Designing a minibinder against the mixed-charge helical face of PaREP6

The target is PaREP6, a protein from the TACK group of archaea, and the chain shown may be only one of its domains. The binder is a minibinder of 93 residues. The chemical problem is a helical surface on which greasy patches sit among many charged side chains, both positive and negative. A binder must bury the greasy parts while setting opposite charges against each other and keeping like charges apart. The structures are computer models, and each verdict on binding is a prediction computed from them, not a laboratory measurement.

Target sequence: MEKWKKLEEEAREIRRSEADWNFIESQPPKIRAALKFYVETGDLYVASRIADMSIEEFNDLRKRAGIPNVC

Starting binder sequence: SKEEKMEQIKAIQIKTLKEIVKAVAKENKKLGEEAEKLANKFIKFLYNTNDFDIIVAFEIFVIFLASKYSKAAPKILKLLKKAKEEIEKVKSQ

Predicted complex (target, then binder):
Amino acid sequence: MEKWKKLEEEAREIRRSEADWNFIESQPPKIRAALKFYVETGDLYVASRIADMSIEEFNDLRKRAGIPNVC
Amino acid sequence: SKEEKMEQIKAIQIKTLKEIVKAVAKENKKLGEEAEKLANKFIKFLYNTNDFDIIVAFEIFVIFLASKYSKAAPKILKLLKKAKEEIEKVKSQ
């Protein structure tokens, strides 16, 4: 239990550190919020619903934002 | 202060999400458990984020929950309206 929470925190820190924050902060509010949600949670599905996109479209957006697929 | 407003807004959002989970669970226990897992993901976001983008994210997330849990949707949307009014009062302080 505790080990899994530590791995989640480490993954979050990697997403935060590698993300292109200039790109993220320049996005429209809905897209910016969805990218920040993904950075903090690693949840592709919910982030895509906040962005009002398909999962495939959001995954492309994630790549453009420099956010690694680490969960 | 901005920090106090942020914490008040988060508290409203967390309370509202808990009420939404309860409304879904009244319709169907298994759906309530699913809704709780989704709500907990948003709450994780709240605990790790300190900016007002949480307001836009919250509304869209709750509308998504209403579309997903259609039998509870009238109650979910009523709870959203109440939360938006409370948040607006905090912002205008």
């Amino acid at each position: 239990m505790e080990k899994w929470k530590k791995l989640e925190e480490e993954a979050r820190e990697i997403r935060r550190s590698e993300a292109d924050w200039n790109f993220i902060e320049s996005q429209p509010p809905k897209i910016r919020a969805a990218l920040k949600f993904y950075v903090e949670t690693g949840d592709l599905y919910v982030a895509s619903r906040i962005a009002d996109m398909s999962i495939e479209e959001f995954n492309d957006l994630r790549k453009r934002a420099g956010i690694p697929n680490v969960c | 202060s901005k920090e106090e407003k942020m914490e008040q807004i988060k508290a409203i959002q967390i309370k509202t999400l808990k009420e939404i989970v309860k409304a879904v669970a009244k319709e169907n226990k298994k759906l309530g458990e699913e809704a709780e897992k989704l709500a907990n993901k948003f709450i994780k976001f709240l605990y790790n984020t300190n900016d007002f983008d949480i307001i836009v994210a919250f509304e869209i997330f709750v509308i998504f929950l209403a579309s997903k849990y259609s039998k509870a949707a009238p109650k979910i949307l009523k709870l959203l309206k109440k939360a938006k009014e409370e948040i607006e009062k905090v912002k205008s302080q």

On the target, Phe37, Val46 and Ile50 offer greasy contacts, Arg12, Arg16, Arg32 and Lys36 carry positive charge, and Glu8, Glu25, Glu40 and Asp43 carry negative charge. The starting binder met this surface with its second and third helices and the loop between them. Phe42, Phe45, Phe61 and Phe64 supplied aromatic contacts, while Lys41, Lys44, Asp51 and Asp53 paired with target charges. Each step below was compared with the best design so far.

The first step was Asn48 to Glu. Asn48, on the binder's second helix, packed against target Arg12 and Glu40, and its backbone hydrogen-bonded to Arg16. The mutation was predicted to weaken binding greatly, and it was dropped. Glu48 formed a salt bridge with Arg16 but lay near Glu40, and repulsion between these two negative charges probably outweighed the gain.

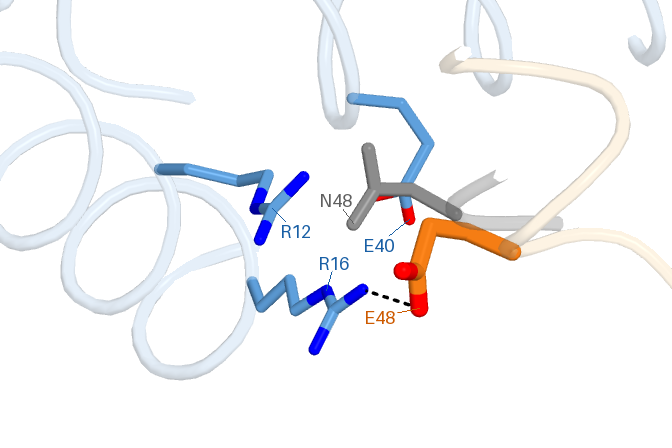
Asn48 to Glu, with the old side chain in gray, the new one in orange and target residues Arg12, Arg16 and Glu40 in blue. These views use one predicted model apiece and draw its polar contacts as dashes; the text follows the consensus of the predictions, so the two can differ.

The second step was Tyr69 to Phe, near the end of the chain, where Tyr69 had no steady contact with the target. The modelled interaction was essentially unchanged, so the starting design stayed in place. Phe69 also made no steady contact, which fits the flat result, although Asn48 gained a hydrogen bond to Arg12 in this model.

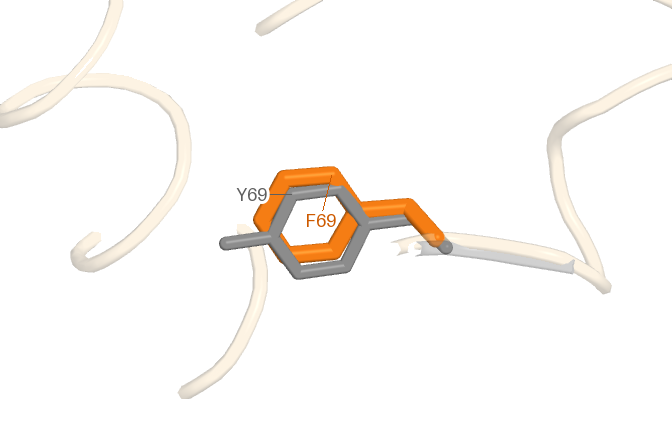
Tyr69 to Phe, with no target residue close enough to be drawn.

The third step paired Asp51 to Gly with Asp53 to Leu. Asp51, in the loop, formed a salt bridge with target Lys36; Asp53, at the start of the third helix, bridged Arg32 and Lys36 and also packed against Ala33. Together the mutations were predicted to weaken binding greatly, and they were not kept. The model gave no reliable placement for the new residues. Losing two negative charges opposite a basic patch is a likely cause, but the step cannot divide the blame.

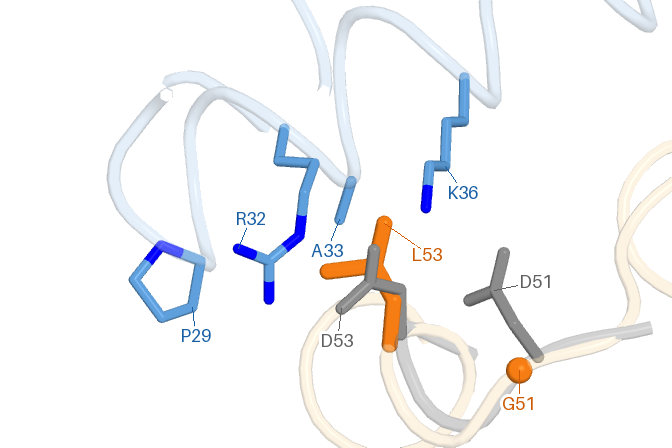
Asp51 to Gly and Asp53 to Leu, with the variant laid onto the earlier design's pose near target Pro29, Arg32, Ala33 and Lys36.

Next came Phe52 to Pro, where the loop meets the third helix. Phe52 had no steady contact with the target. The mutation was predicted to strengthen binding, and the Pro52 design became the best design so far. Pro52 did not touch the target either. Thr49 now packed against Glu40, and Lys44 no longer sat close to the like-charged Arg12. Proline's rigidity may have helped to settle the loop, but the contacts do not prove it.

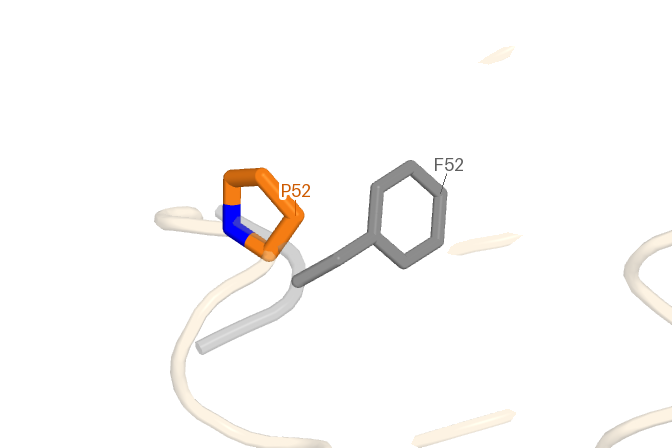
Phe52 to Pro, with no target residue close enough to be drawn.

Asn48 to Glu was then tried again, now beside Pro52. Asn48 still packed against Arg12 and Glu40, with its backbone bonded to Arg16. The modelled interaction got weaker, though the drop was smaller than before, and Asn48 was retained. Glu48 kept those contacts and added a salt bridge with Arg12, yet it again sat near Glu40, so like-charge repulsion remains the likeliest explanation.

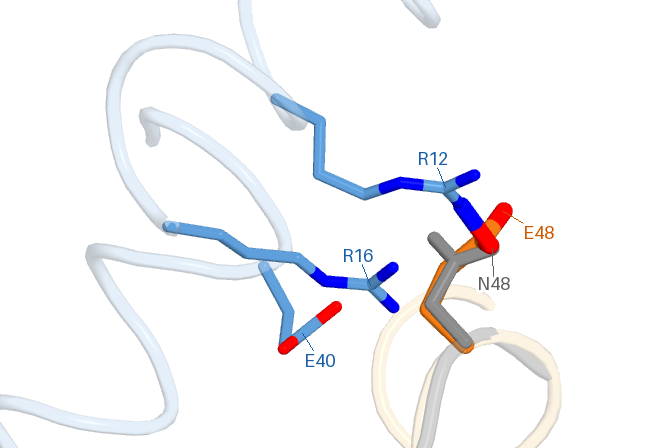
Asn48 to Glu in the Pro52 design, with target Arg12, Arg16 and Glu40.

The following step was Lys44 to Gln, on the second helix, where Lys44 formed a salt bridge with target Glu8. The predicted binding barely moved, and Lys44 stayed. Gln44 hydrogen-bonded to Glu8 and packed against Thr41, so a polar contact apparently made up for the lost charge pair.

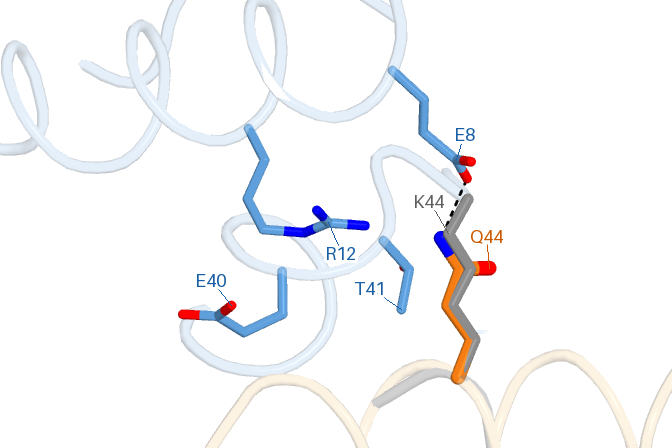
Lys44 to Gln, with target Glu8, Arg12, Glu40 and Thr41.

Two mutations on the second helix came next: Lys41 to Pro and Phe45 to Arg. Lys41 packed against Asp43 and formed a salt bridge with it, while Phe45 packed against Lys36, Phe37 and Glu40. The pair was predicted to weaken binding greatly and was discarded, with no dependable placement for either new residue. Proline tends to disrupt the middle of a helix, and arginine replaced an aromatic ring with a positive charge near Lys36; either could have done the harm.

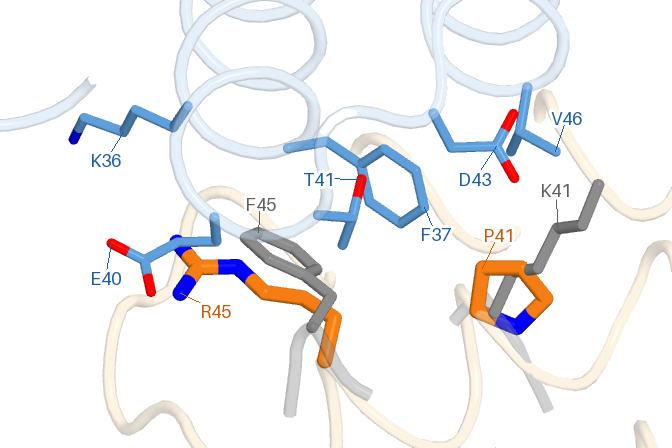
Lys41 to Pro and Phe45 to Arg, with target Lys36, Phe37, Glu40, Thr41, Asp43 and Val46.

Asp51 to Glu was then combined with Phe64 to Ser. Asp51 packed against Lys36 and formed a salt bridge with it, despite lying near the like-charged Glu25; Phe64, on the third helix, packed against Tyr45 and Arg49. The modelled interaction became far weaker, and the best design so far did not change. Neither new residue could be placed with confidence. Serine is too small and polar to replace a phenylalanine's greasy contact, which may explain part of the loss, but the step does not separate the two mutations.

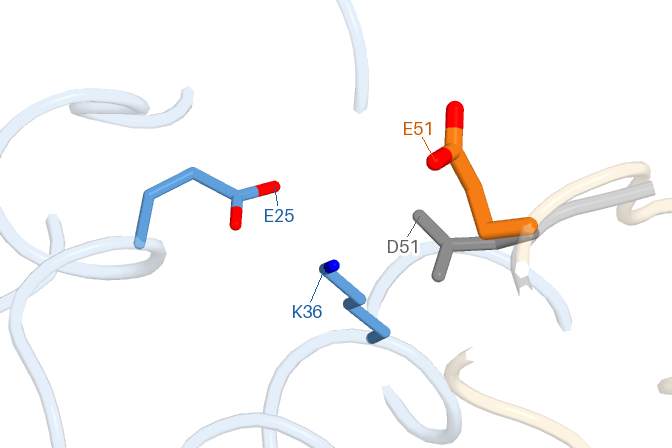
Asp51 to Glu, with the variant laid onto the earlier design's pose near target Glu25 and Lys36.

Phe61 to Trp was tested alone. Phe61, on the third helix, packed against target Val46. The change was predicted to weaken binding greatly, and Phe61 was kept. The model found no reliable position for Trp61. Both side chains are aromatic, so the larger size of tryptophan is the likely difficulty.

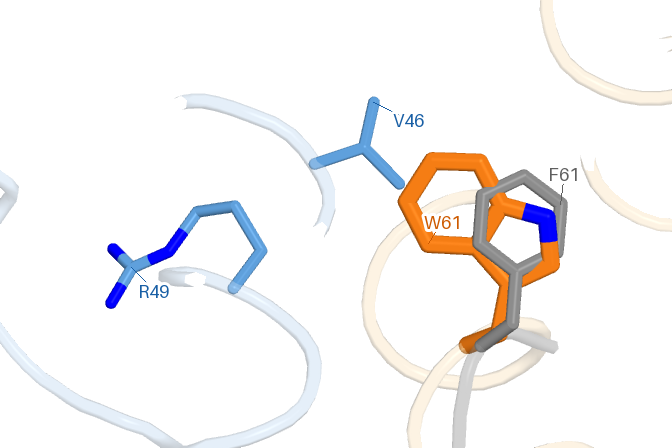
Phe61 to Trp, with target Val46 and Arg49.

In the next step Thr49, the loop residue packed against Glu40, was changed to Tyr. The modelled interaction became much weaker, and the mutation was rejected. Tyr49 did touch both Lys36 and Glu40, but Asn48 lost its packing on Arg12 and its backbone bond to Arg16, Asp51 lost its packing on Lys36, and Lys44 again lay near Arg12. The bulky ring probably displaced its neighbors.

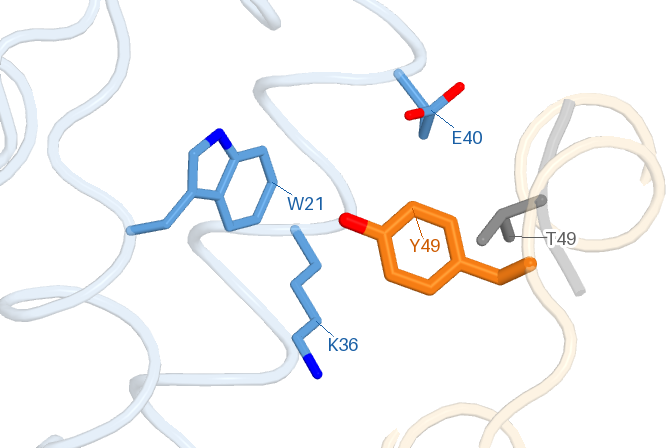
Thr49 to Tyr, with target Trp21, Lys36 and Glu40.

Gln13 to Met was then joined with Asn48 to Gln. Gln13, on the first helix, had no steady contact with the target; Asn48 had its usual packing on Arg12 and Glu40 and its backbone bond to Arg16. The pair was predicted to strengthen binding, and both mutations were carried forward in a new best design so far. Met13 still made no steady contact, Gln48 kept all of Asn48's, and Val56 now also packed against Ala33. Gln48 is neutral, so it avoids the charge clash seen with Glu48, but the gain cannot be assigned to either mutation.

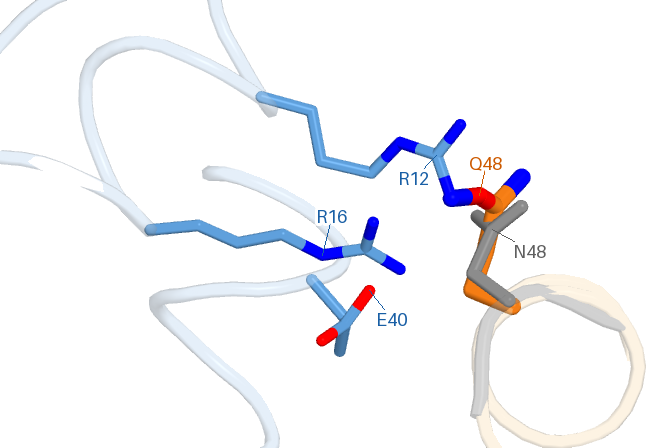
Asn48 to Gln, with target Arg12, Arg16 and Glu40.

Phe42 to Lys was next paired with Lys68 to Trp. Phe42 packed against target Phe37, while Lys68 made only marginal contact with Tyr45. Binding was predicted to be far weaker, and neither mutation was kept. Lys42 still lay against Phe37 and gained a salt bridge with Asp43, but Trp68 made no steady contact. The whole binder shifted, and Lys41 lost its own contacts with Asp43. Lysine is a poorer partner than phenylalanine for an aromatic ring, though the share of each mutation is unknown.

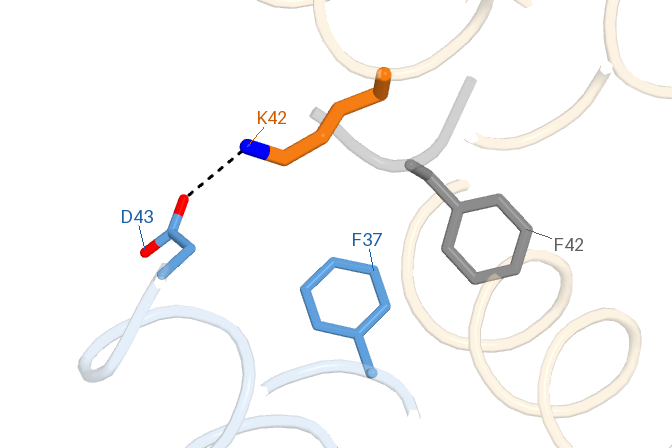
Phe42 to Lys, with target Phe37 and Asp43.

Asp51 to Glu returned, this time with Lys68 to Asp. Asp51 was still paired with Lys36 and close to Glu25, and Lys68 still only grazed Tyr45. The modelled interaction again got much weaker, and the step was set aside. Neither new residue had a trustworthy placement. Glutamate keeps the charge of aspartate but is longer, which may not suit this loop; the contacts do not settle the matter.

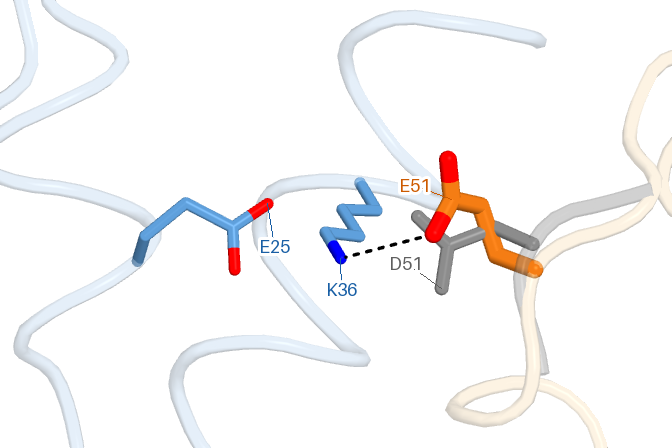
Asp51 to Glu, with target Glu25 and Lys36.

Then Lys41 to Arg was combined with Asp53 to Asn. Lys41 packed against and bridged Asp43; Asp53 did the same with Arg32 and Lys36, though it sat near Glu25. The pair was predicted to weaken binding, by a clear but not extreme margin, and was not adopted. Arg41 kept the salt bridge and packed against Val46, whereas Asn53 had only a hydrogen bond to Arg32 and packing in place of its salt bridges. That lost charge is a plausible cause, but not an isolated one.

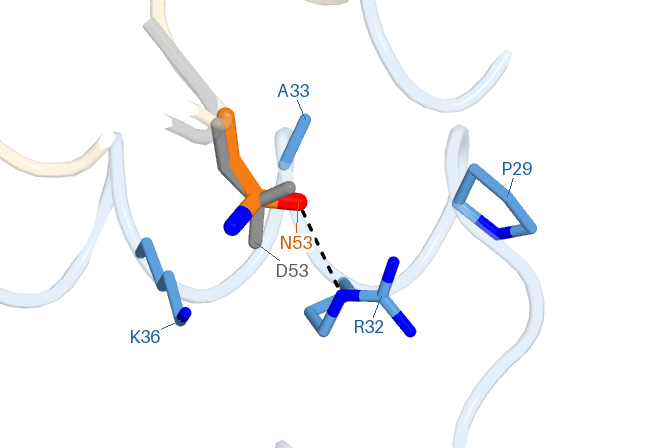
Asp53 to Asn, with target Pro29, Arg32, Ala33 and Lys36.

Lys41 to Asn and Phe64 to Ile were tried together. Lys41 held Asp43 through charge and packing, and Phe64 packed against Tyr45 and Arg49. The modelled interaction became far weaker, leaving the best design so far as it was. Asn41 kept only a hydrogen bond to Asp43, and Ile64 touched Arg49 and Ile50 but not Tyr45. The loss of a charge pair and of an aromatic ring may both have contributed.

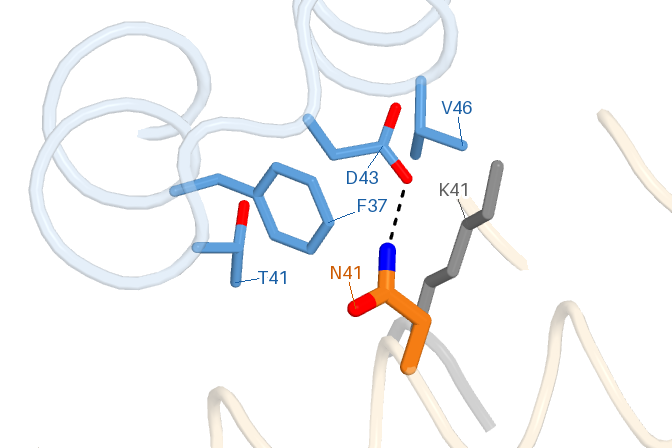
Lys41 to Asn, with target Phe37, Thr41, Asp43 and Val46.

Lys41 to Tyr tested that position alone, replacing the residue that packed against and bridged Asp43. It was predicted to weaken binding greatly, so Lys41 remained. Tyr41 still packed against Asp43, and Lys44 gained contact with Thr41, but the salt bridge was gone. Tyrosine's lack of positive charge is the likely reason.

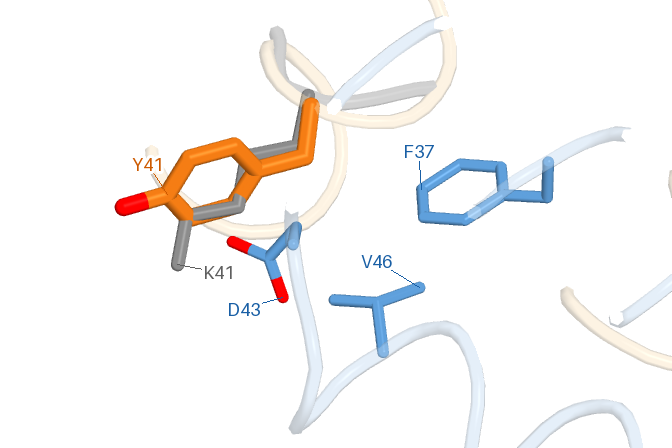
Lys41 to Tyr, with target Phe37, Asp43 and Val46.

Another step joined Leu38 to Ile, on the second helix, with Phe61 to Glu, on the third. Leu38 packed against Tyr45, and Phe61 against Val46. The pair was predicted to weaken binding greatly and was dropped. Ile38 lost steady contact, Glu61 formed a salt bridge with Lys36, and the binder shifted, costing Lys41, Phe45 and Phe64 some of their packing. A charged side chain is a poor match for greasy Val46, though Ile38 may also have mattered.

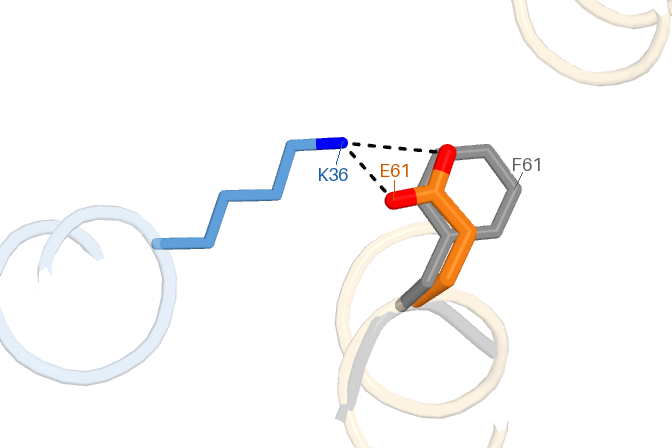
Phe61 to Glu, with the old binder laid onto the new pose near target Lys36.

Phe45 to Arg was then tried by itself. Phe45 packed against Lys36, Phe37 and Glu40. The modelled interaction became far weaker, and Phe45 stayed. Arg45 touched Phe37, Glu40 and Thr41 but not Lys36, while Gln48 lost its packing on Arg12 and Glu40 and Thr49 its packing on Glu40. Replacing a greasy aromatic ring with a charged chain probably undermined this part of the interface.

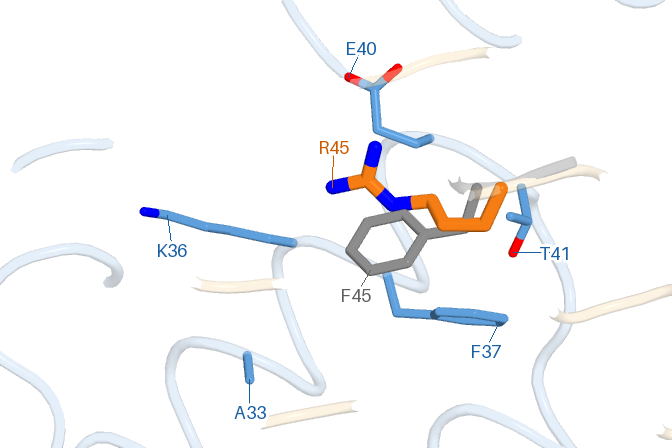
Phe45 to Arg, with target Ala33, Lys36, Phe37, Glu40 and Thr41.

The overall best was therefore the design carrying Phe52 to Pro, Gln13 to Met and Asn48 to Gln, which was predicted to bind far more strongly than the starting binder.

Final binder sequence: SKEEKMEQIKAIMIKTLKEIVKAVAKENKKLGEEAEKLANKFIKFLYQTNDPDIIVAFEIFVIFLASKYSKAAPKILKLLKKAKEEIEKVKSQ

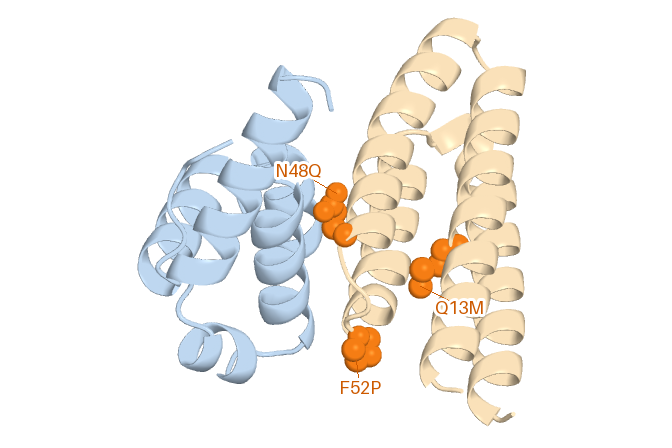
The whole final complex, with the target in pale blue, the binder in pale orange and the side chains that differ from the start as orange spheres.

The predictions favor a binder that matches both the greasy and the charged parts of this target. Phenylalanine is the best-supported choice at positions 45 and 61, since arginine at 45 and tryptophan at 61 each did great harm alone. Positions 42 and 64 also appear to want phenylalanine, against Phe37 and against Tyr45 and Arg49, but their replacements were tested only alongside other mutations.

Position 41 favors a positive charge facing Asp43: tyrosine alone was much worse, and arginine was tried only with a second mutation. Aspartate at 51 and 53 suits the basic patch of Arg32 and Lys36, though every change there came with a partner, so its value is less certain. Position 44 is more forgiving, as lysine and glutamine scored alike opposite Glu8.

Position 48 favors a neutral polar side chain between Arg12 and Glu40, and glutamate is best avoided there. Position 49 favors a small residue, because tyrosine upset its neighbors. Proline at 52 was predicted to help without touching the target, a reminder that residues outside the contact surface can matter too.